# Mutating a minibinder against a putative pre-16S rRNA nuclease

The target was a putative pre-16S rRNA nuclease from Flavobacteriales, possibly a single domain of it.

Target sequence: MGKCLGIDFGLKRTGISISDETNKIAFPLKTVKSDSLINEIHNINKTEAIEKIIIGKPYDLKGNLLNIETNIISLVKLLKNKFPNILVNRIDERFTSKIAKQTILDSGIGKMKRRSKENIDKISATLILQSYLKKNNYD

Starting binder sequence: SKEKRKMYRQLSEGIAKIKTRKEFSDFILDFFPKLKTKRQKKIFREVLKQLEKEYVEMAEGAGGEEREKLENMADWILAALRFAFANQ

Predicted complex (target, then binder):
């Protein structure tokens, strides 16, 4: 069974998360420069056997897609071309915000605000992936 | 409570032996399904919150490679918390 990657794409930096081998728990993996993303996914796939890549749909609070969606559409086309055996799925990022708020409220993790921007990107990618794993019931 | 103290001991001792992400996920995925009640699952989340704070505090007092290991463990405990919330 292949693992899933979660992607929080940005123009300069991209957060990457990875599932456990049973696709139940999402872990932060790394933050990379966005122009290196394809090479980084290639390297991860050498050792982790990736089955799926999960990328958020970036909505604003009014339900409109953010401008970065154009760049993500181009990324998805490139991913499908470079990795034809890896499925690429999209998920609505607005659901990840609810999980993030609940986690903060219940965990008392206000200290997470002290973490670097690179950690924030990894955490965002983890929330995207965990939302996907829950919705798809990887039991 | 007595049940919380027992679970804290089990999780703390198990986590202290873990060195890799795979070992951590294996431990959590073996432990969590044994929790049968909403109360046990709530205690599990409370204990993980406490442990995450402890690992963050230990990391703040450490440097170099030890700090990185403690920060990684704190991140993995948060991952288990997110998983537990998703499956409460």
């Amino acid at each position: 069974m292949g693992k899933c990657l979660g992607i929080d794409f940005g123009l300069k930096r991209t957060g990457i998360s990875i599932s456990d081998e049973t696709n139940k728990i999402a872990f932060p993996l790394k933050t990379v420069k966005s122009d290196s993303l394809i090479n980084e996914i290639h390297n991860i796939n050498k050792t982790e056997a990736i089955e799926k890549i999960i990328i958020g749909k970036p909505y604003d609070l009014k339900g409109n897609l953010l401008n970065i969606e154009t760049n993500i559409i181009s990324l998805v086309k490139l991913l499908k071309n470079k990795f034809p055996n890896i499925l690429v799925n999209r998920i609505d990022e607005r659901f990840t915000s609810k999980i993030a708020k609940q986690t903060i409220l219940d965990s008392g993790i206000g200290k997470m605000k002290r973490r670097s921007k690179e950690n924030i990107d990894k955490i965002s990618a983890t929330l995207i992936l965990q939302s996907y794993l829950k919705k798809n019931n990887y039991d | 409570s007595k049940e919380k103290r027992k679970m804290y001991r089990q999780l703390s001792e198990g986590i202290a032996k873990i060195k890799t992400r795979k070992e951590f996920s294996d431990f959590i995925l073996d432990f969590f399904p044994k929790l049968k009640t909403k109360r046990q699952k709530k205690i599990f989340r409370e204990v993980l919150k406490q442990l995450e704070k402890e690992y963050v505090e230990m990391a703040e007092g450490a440097g170099g490679e030890e700090r990185e290991k403690l920060e990684n463990m704190a991140d993995w405990i948060l991952a288990a918390l997110r998983f537990a919330f998703a499956n409460q």

All structures and outcomes here were predicted by computer, and none was confirmed by experiment.

## D75E

In simulations, the D75E mutant was predicted to bind about as favorably as the baseline, here the starting design. On binder helix 4, aspartate only grazed target P28. The longer glutamate rested against it and formed salt bridges with target K113 and K122. These contacts brought no clear benefit, and the mutation was not kept.

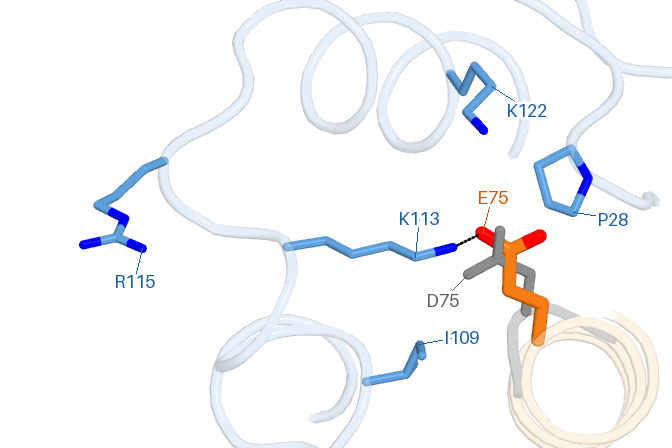
D75E near target P28, K113 and K122, with the old side chain gray, the new one orange and target residues blue. Here and below, any dashes link polar atoms that lie close in one sampled model; some don't hold up in repeat predictions, and the text doesn't count them.

## F83Y

With F83Y installed, the design was predicted to be an equivalent binder. Both rings lay against target K24 and I25 from helix 4, so tyrosine's hydroxyl apparently added little. F83 stayed.

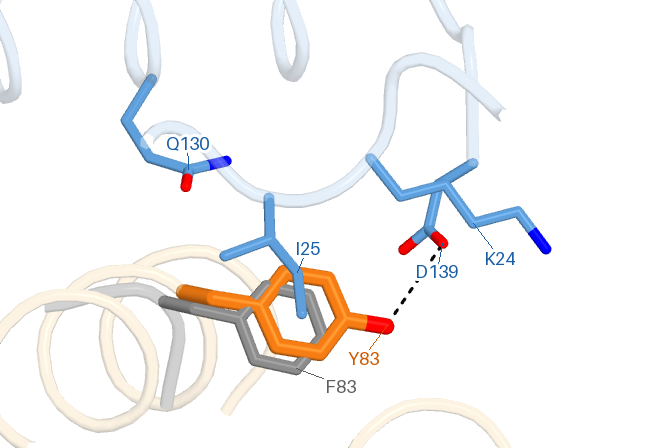
F83Y beside target K24, I25 and Q130.

## A86V

Introducing A86V left predicted binding essentially unchanged. Alanine, on helix 4, touched target K134 and made a backbone hydrogen bond to it. Valine preserved both and reached target I99 and Q130, but the wider contact made little difference. A86 was retained.

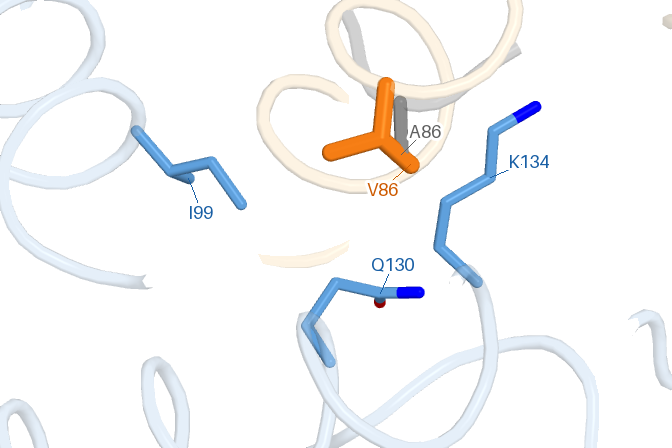
A86V with target I99, Q130 and K134.

## R82I

In the R82I mutant, the modelled association was stronger than in the baseline. Arginine on helix 4 had leaned on target T103 and L127 without forming a salt bridge. Isoleucine held those contacts and added target T126 and Q130. A compact hydrophobic group probably suited this largely nonpolar helical surface better than a long, charged one.

Elsewhere, binder R21 met target I18, while binder D75 settled against target P28 and paired with target K122. This mutant became the baseline.

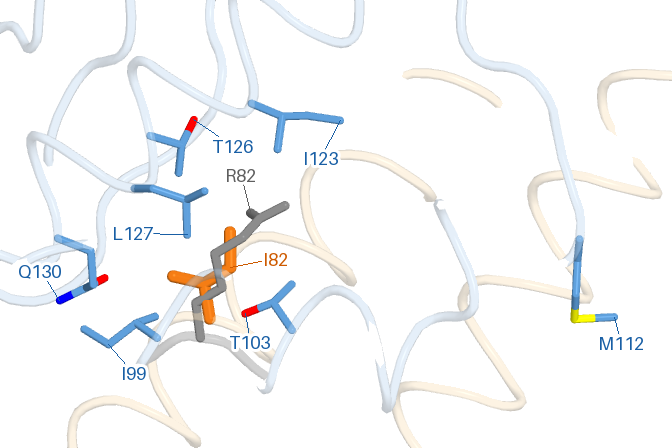
R82I among target T103, T126, L127 and Q130.

## V56E

The V56E mutant was computed to bind about as favorably as the baseline. On helix 3, valine's contact with target K113 gave way to glutamate's contact and salt bridge with target R114, while binder R21 left target I18. The charges were complementary, but an ion pair with a flexible loop may be worth little. V56 remained.

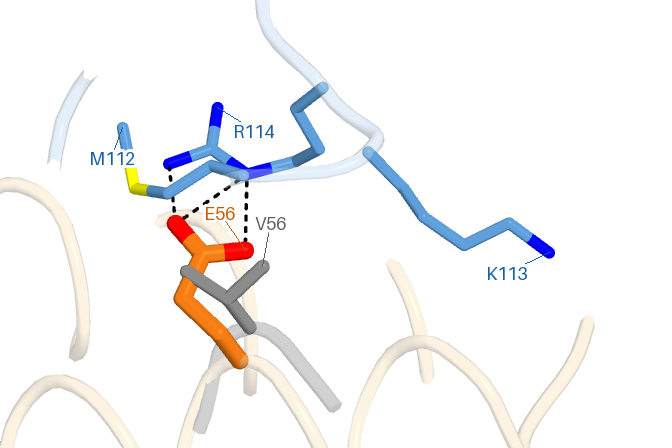
V56E near target M112, K113 and R114.

## D26E

With D26E in place, the design was expected to be a comparable binder. Aspartate on helix 2 sat near the like charge of target E21, whereas glutamate had no lasting target contact. Any relief of repulsion may have been offset as binder R21 and I82 lost touch with target I18 and T103, respectively. D26 stayed.

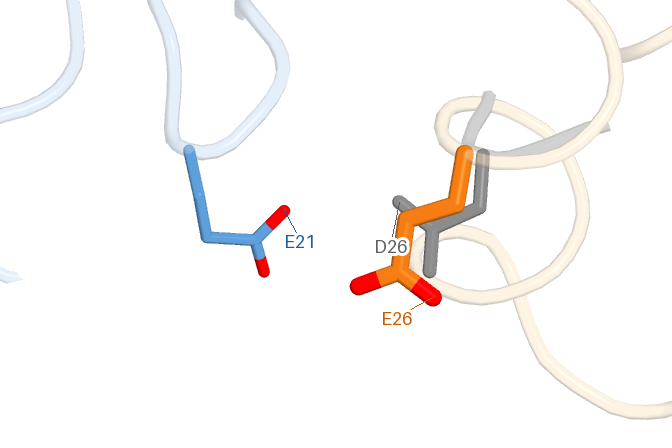
D26E and target E21.

## D75E on the I82 background

When D75E was introduced into the baseline containing I82, predicted binding improved. Glutamate maintained aspartate's salt bridge with target K122 but lay against target I109 instead of P28, and the binder shifted its pose. On helix 3, binder E52 gained contact with target S107 and a hydrogen bond to the backbone of target G108, while binder K49 moved from target D106 to T103. Binder R21 again lost target I18, and binder I82 lost target T103.

The same mutation had been neutral alongside R82, so its value depended on context. The longer side chain may have allowed a better seating without sacrificing the ion pair. The double mutant became the baseline.

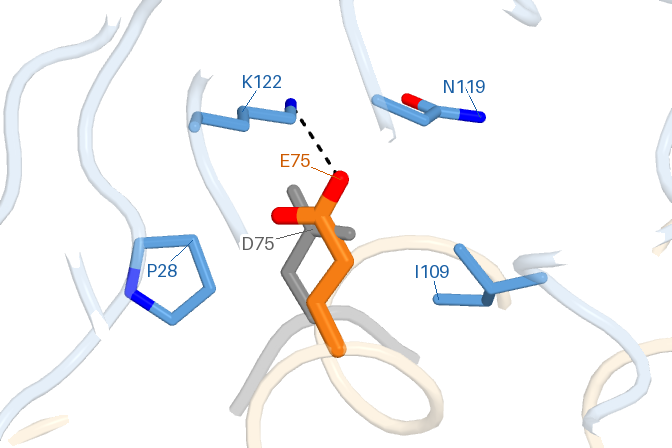
D75E with target P28, I109 and K122.

## F85L

The F85L mutant's computed grip on the target was about as strong as the baseline's. Phenylalanine on helix 4 covered target I99, A100 and T103; the smaller leucine missed I99. Binder K49 also lost target T103, and binder I82 lost target T126. A smaller hydrophobic group seemed sufficient, but F85 was kept.

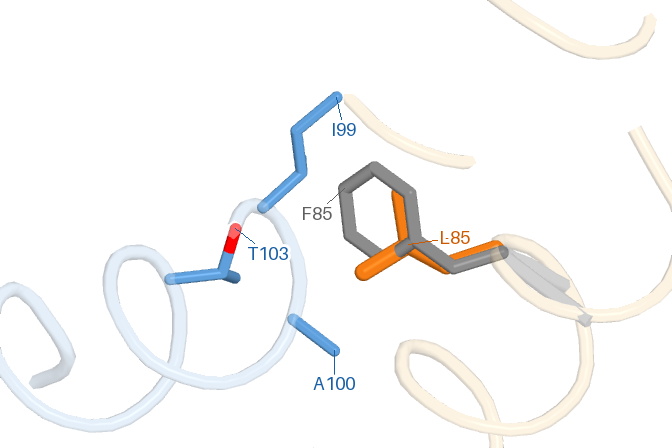
F85L against target I99, A100 and T103.

## A79I

In simulations, the A79I mutant was predicted to bind far less favorably than the baseline. Alanine on helix 4 sat against F27 in a target strand. Isoleucine touched target I25, P28 and T126 as well, and binder A86 gained target Q130. However, binder F24 came away from target F27, and binder R21 moved away from both its salt-bridge partner, target E48, and the like-charged target K3.

The added bulk probably acted as a wedge, displacing helix 2 even as local contacts multiplied. A79 stayed.

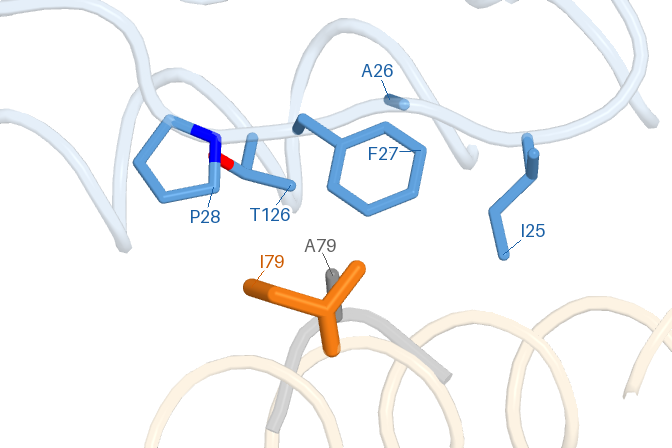
A79I among target I25, F27, P28 and T126.

## E68D

With E68D installed, the binder was expected to perform equally well. Glutamate on helix 4 formed salt bridges with target R114 and R115, and the shorter aspartate reached only R114. The R115 pairing thus appeared dispensable, though E68 was retained.

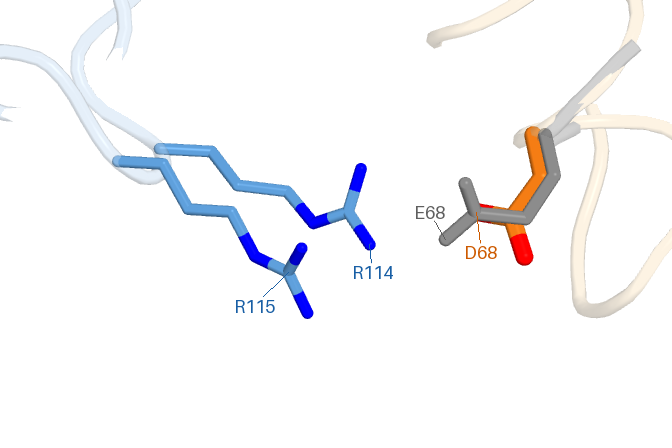
E68D near target R114 and R115.

## A84G

Introducing A84G made essentially no difference to modelled binding. Neither residue at this helix 4 position engaged the target consistently. Glycine generally destabilizes helices, but no cost showed here. A84 remained.

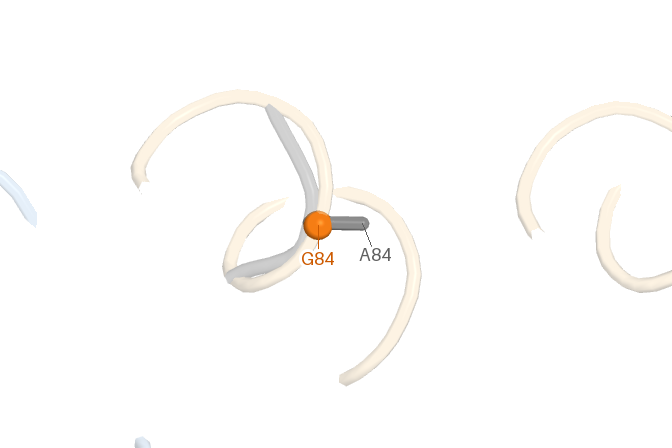
A84G, with no target residue close enough to be drawn.

## E68K

In the E68K mutant, the predicted interaction was about as strong as in the baseline. Reversing the charge removed the salt bridges to target R114 and R115 and left lysine without a regular partner. Together with E68D, this suggested that these loop pairings contributed little. E68 stayed.

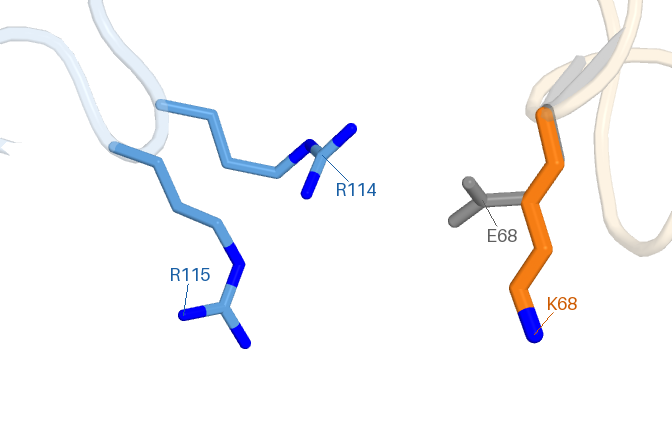
E68K with target R114 and R115.

## S25P

The S25P mutant was predicted to bind less favorably than the baseline. Serine and proline both touched target D20 and F27, so the contacts did not explain the decline. Proline lacks the backbone NH used in helical hydrogen bonding and may have strained helix 2. S25 was kept.

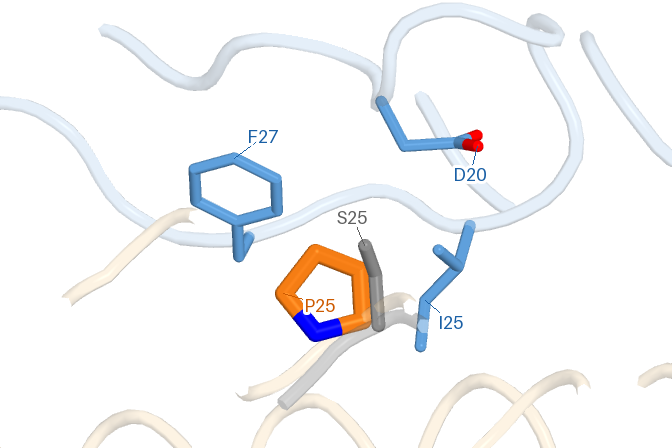
S25P beside target D20 and F27.

## A86H

With A86H installed, the prediction was again for an equivalent binder. In this baseline, alanine merely brushed target Q130 and K134. Histidine lay against both, hydrogen-bonded to target S131 and made a backbone hydrogen bond to K134. As with valine, extra contacts near the binder's C-terminus earned little, and A86 remained.

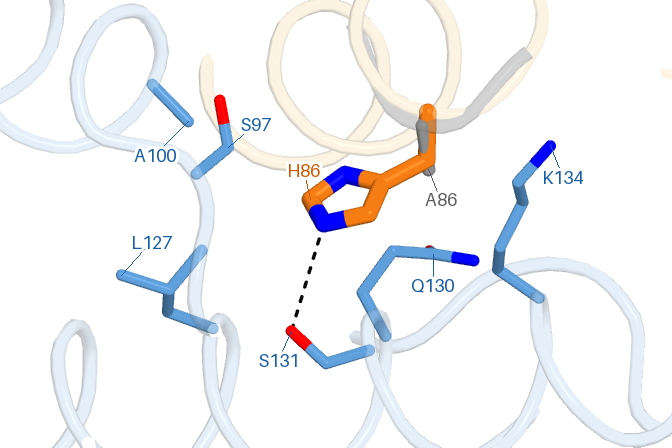
A86H with target Q130, S131 and K134.

## A79K

When A79K was introduced, predicted binding was greatly weakened. Alanine had fitted against target F27, but the lysine mutant could not be placed reliably on the target, leaving its contacts unknown. Since both hydrophobic isoleucine and charged lysine fared badly, size was the likeliest shared problem. A79 was retained.

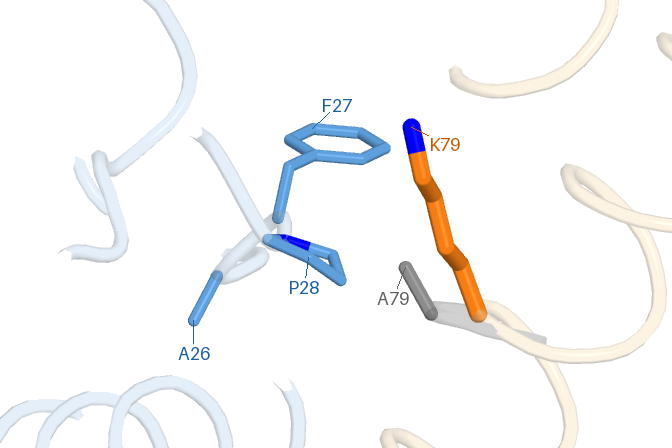
A79K near target A26, F27 and P28.

## K53L

The K53L mutant's modelled hold on the target matched the baseline's. From helix 3, lysine skimmed target D106 and G108, and leucine skimmed target S107 and G108. The position seemed too peripheral for hydrophobicity to help, and K53 stayed.

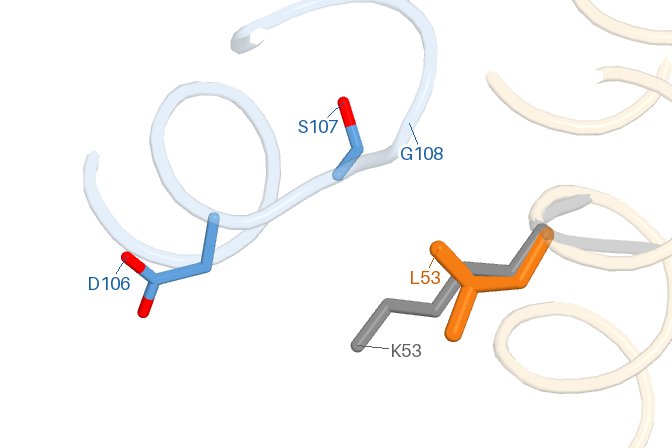
K53L near target D106, S107 and G108.

## K22H

In simulations, the K22H mutant was computed to bind about as well as the baseline. Lysine on helix 2 rested against target E21, although their original salt bridge was absent in this baseline. Histidine hardly reached E21, suggesting that the contact mattered little. K22 remained.

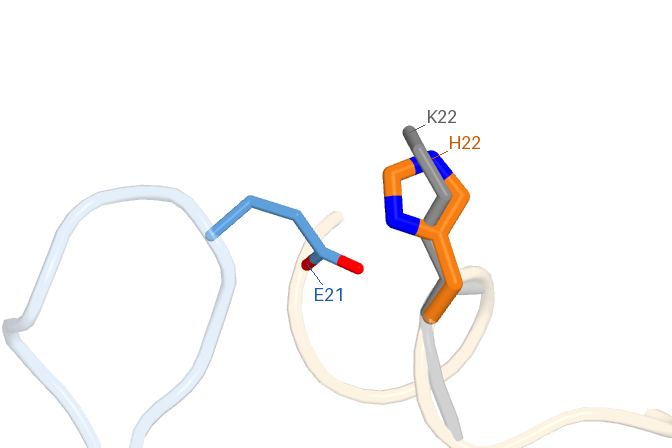
K22H and target E21.

## R21W

With R21W installed, the design was predicted to be an inferior binder. Arginine on helix 2 touched target F27 and formed a salt bridge with target E48, despite the nearby positive charge of target K3. Tryptophan touched F27 and target D20 but could not make the ion pair. Losing that pair, or fitting a bulky ring beside an acidic residue, probably caused the decline. R21 was kept.

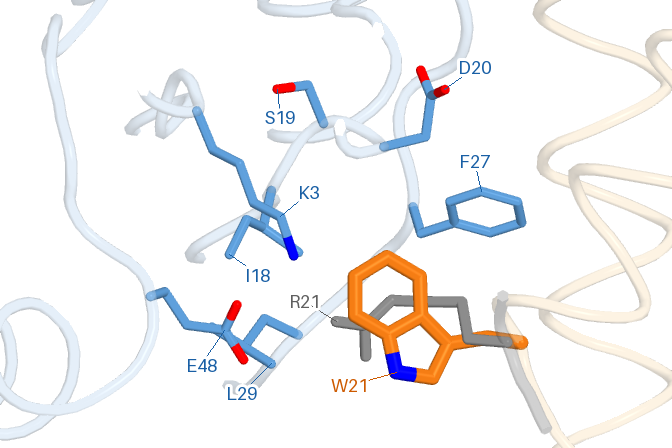
R21W among target K3, D20, F27 and E48.

## The resulting design

The best design overall carried R82I and D75E. It was predicted to bind far better than the starting design, with a confidently modelled interface.

Final binder sequence: SKEKRKMYRQLSEGIAKIKTRKEFSDFILDFFPKLKTKRQKKIFREVLKQLEKEYVEMAEGAGGEEREKLENMAEWILAALIFAFANQ

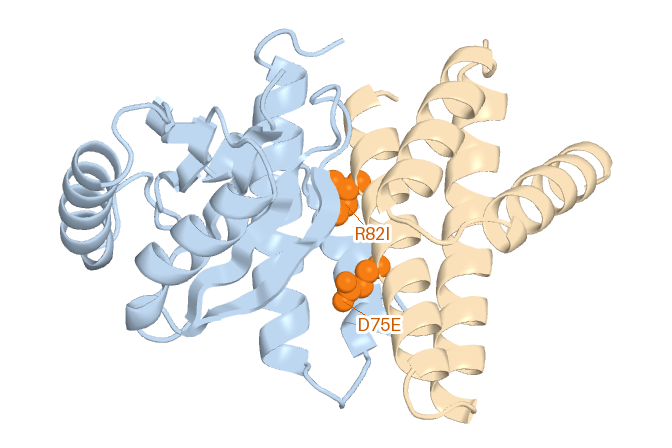
The final complex, with the target pale blue, the binder pale orange and side chains that differ from the start as orange spheres.

## What the target wanted from a binder

The predictions favored a close fit around target I25 and F27. Binder F24, I28, L29, W76 and F83 supplied hydrophobic cover there, although only F83 was varied. Binder position 79 called for a small residue such as alanine, and position 21 did better with arginine, which paired with target E48, than with tryptophan.

Along the target helices, the models favored hydrophobic isoleucine at binder position 82, against target I104, T126, L127 and Q130. The untested binder L78 and L81 extended this surface, and position 85 accepted phenylalanine or leucine. With I82 present, glutamate was preferred at binder position 75, touching target I109 and pairing with target K122, in a pose where binder E52 hydrogen-bonded to the backbone of target G108 and I109.

The predictions argued against bulk at binder position 79, proline at 25 and tryptophan at 21. The substitutions tried at binder positions 22, 26, 53, 56, 68, 84 and 86 changed little, even when they added or removed salt bridges or hydrogen bonds.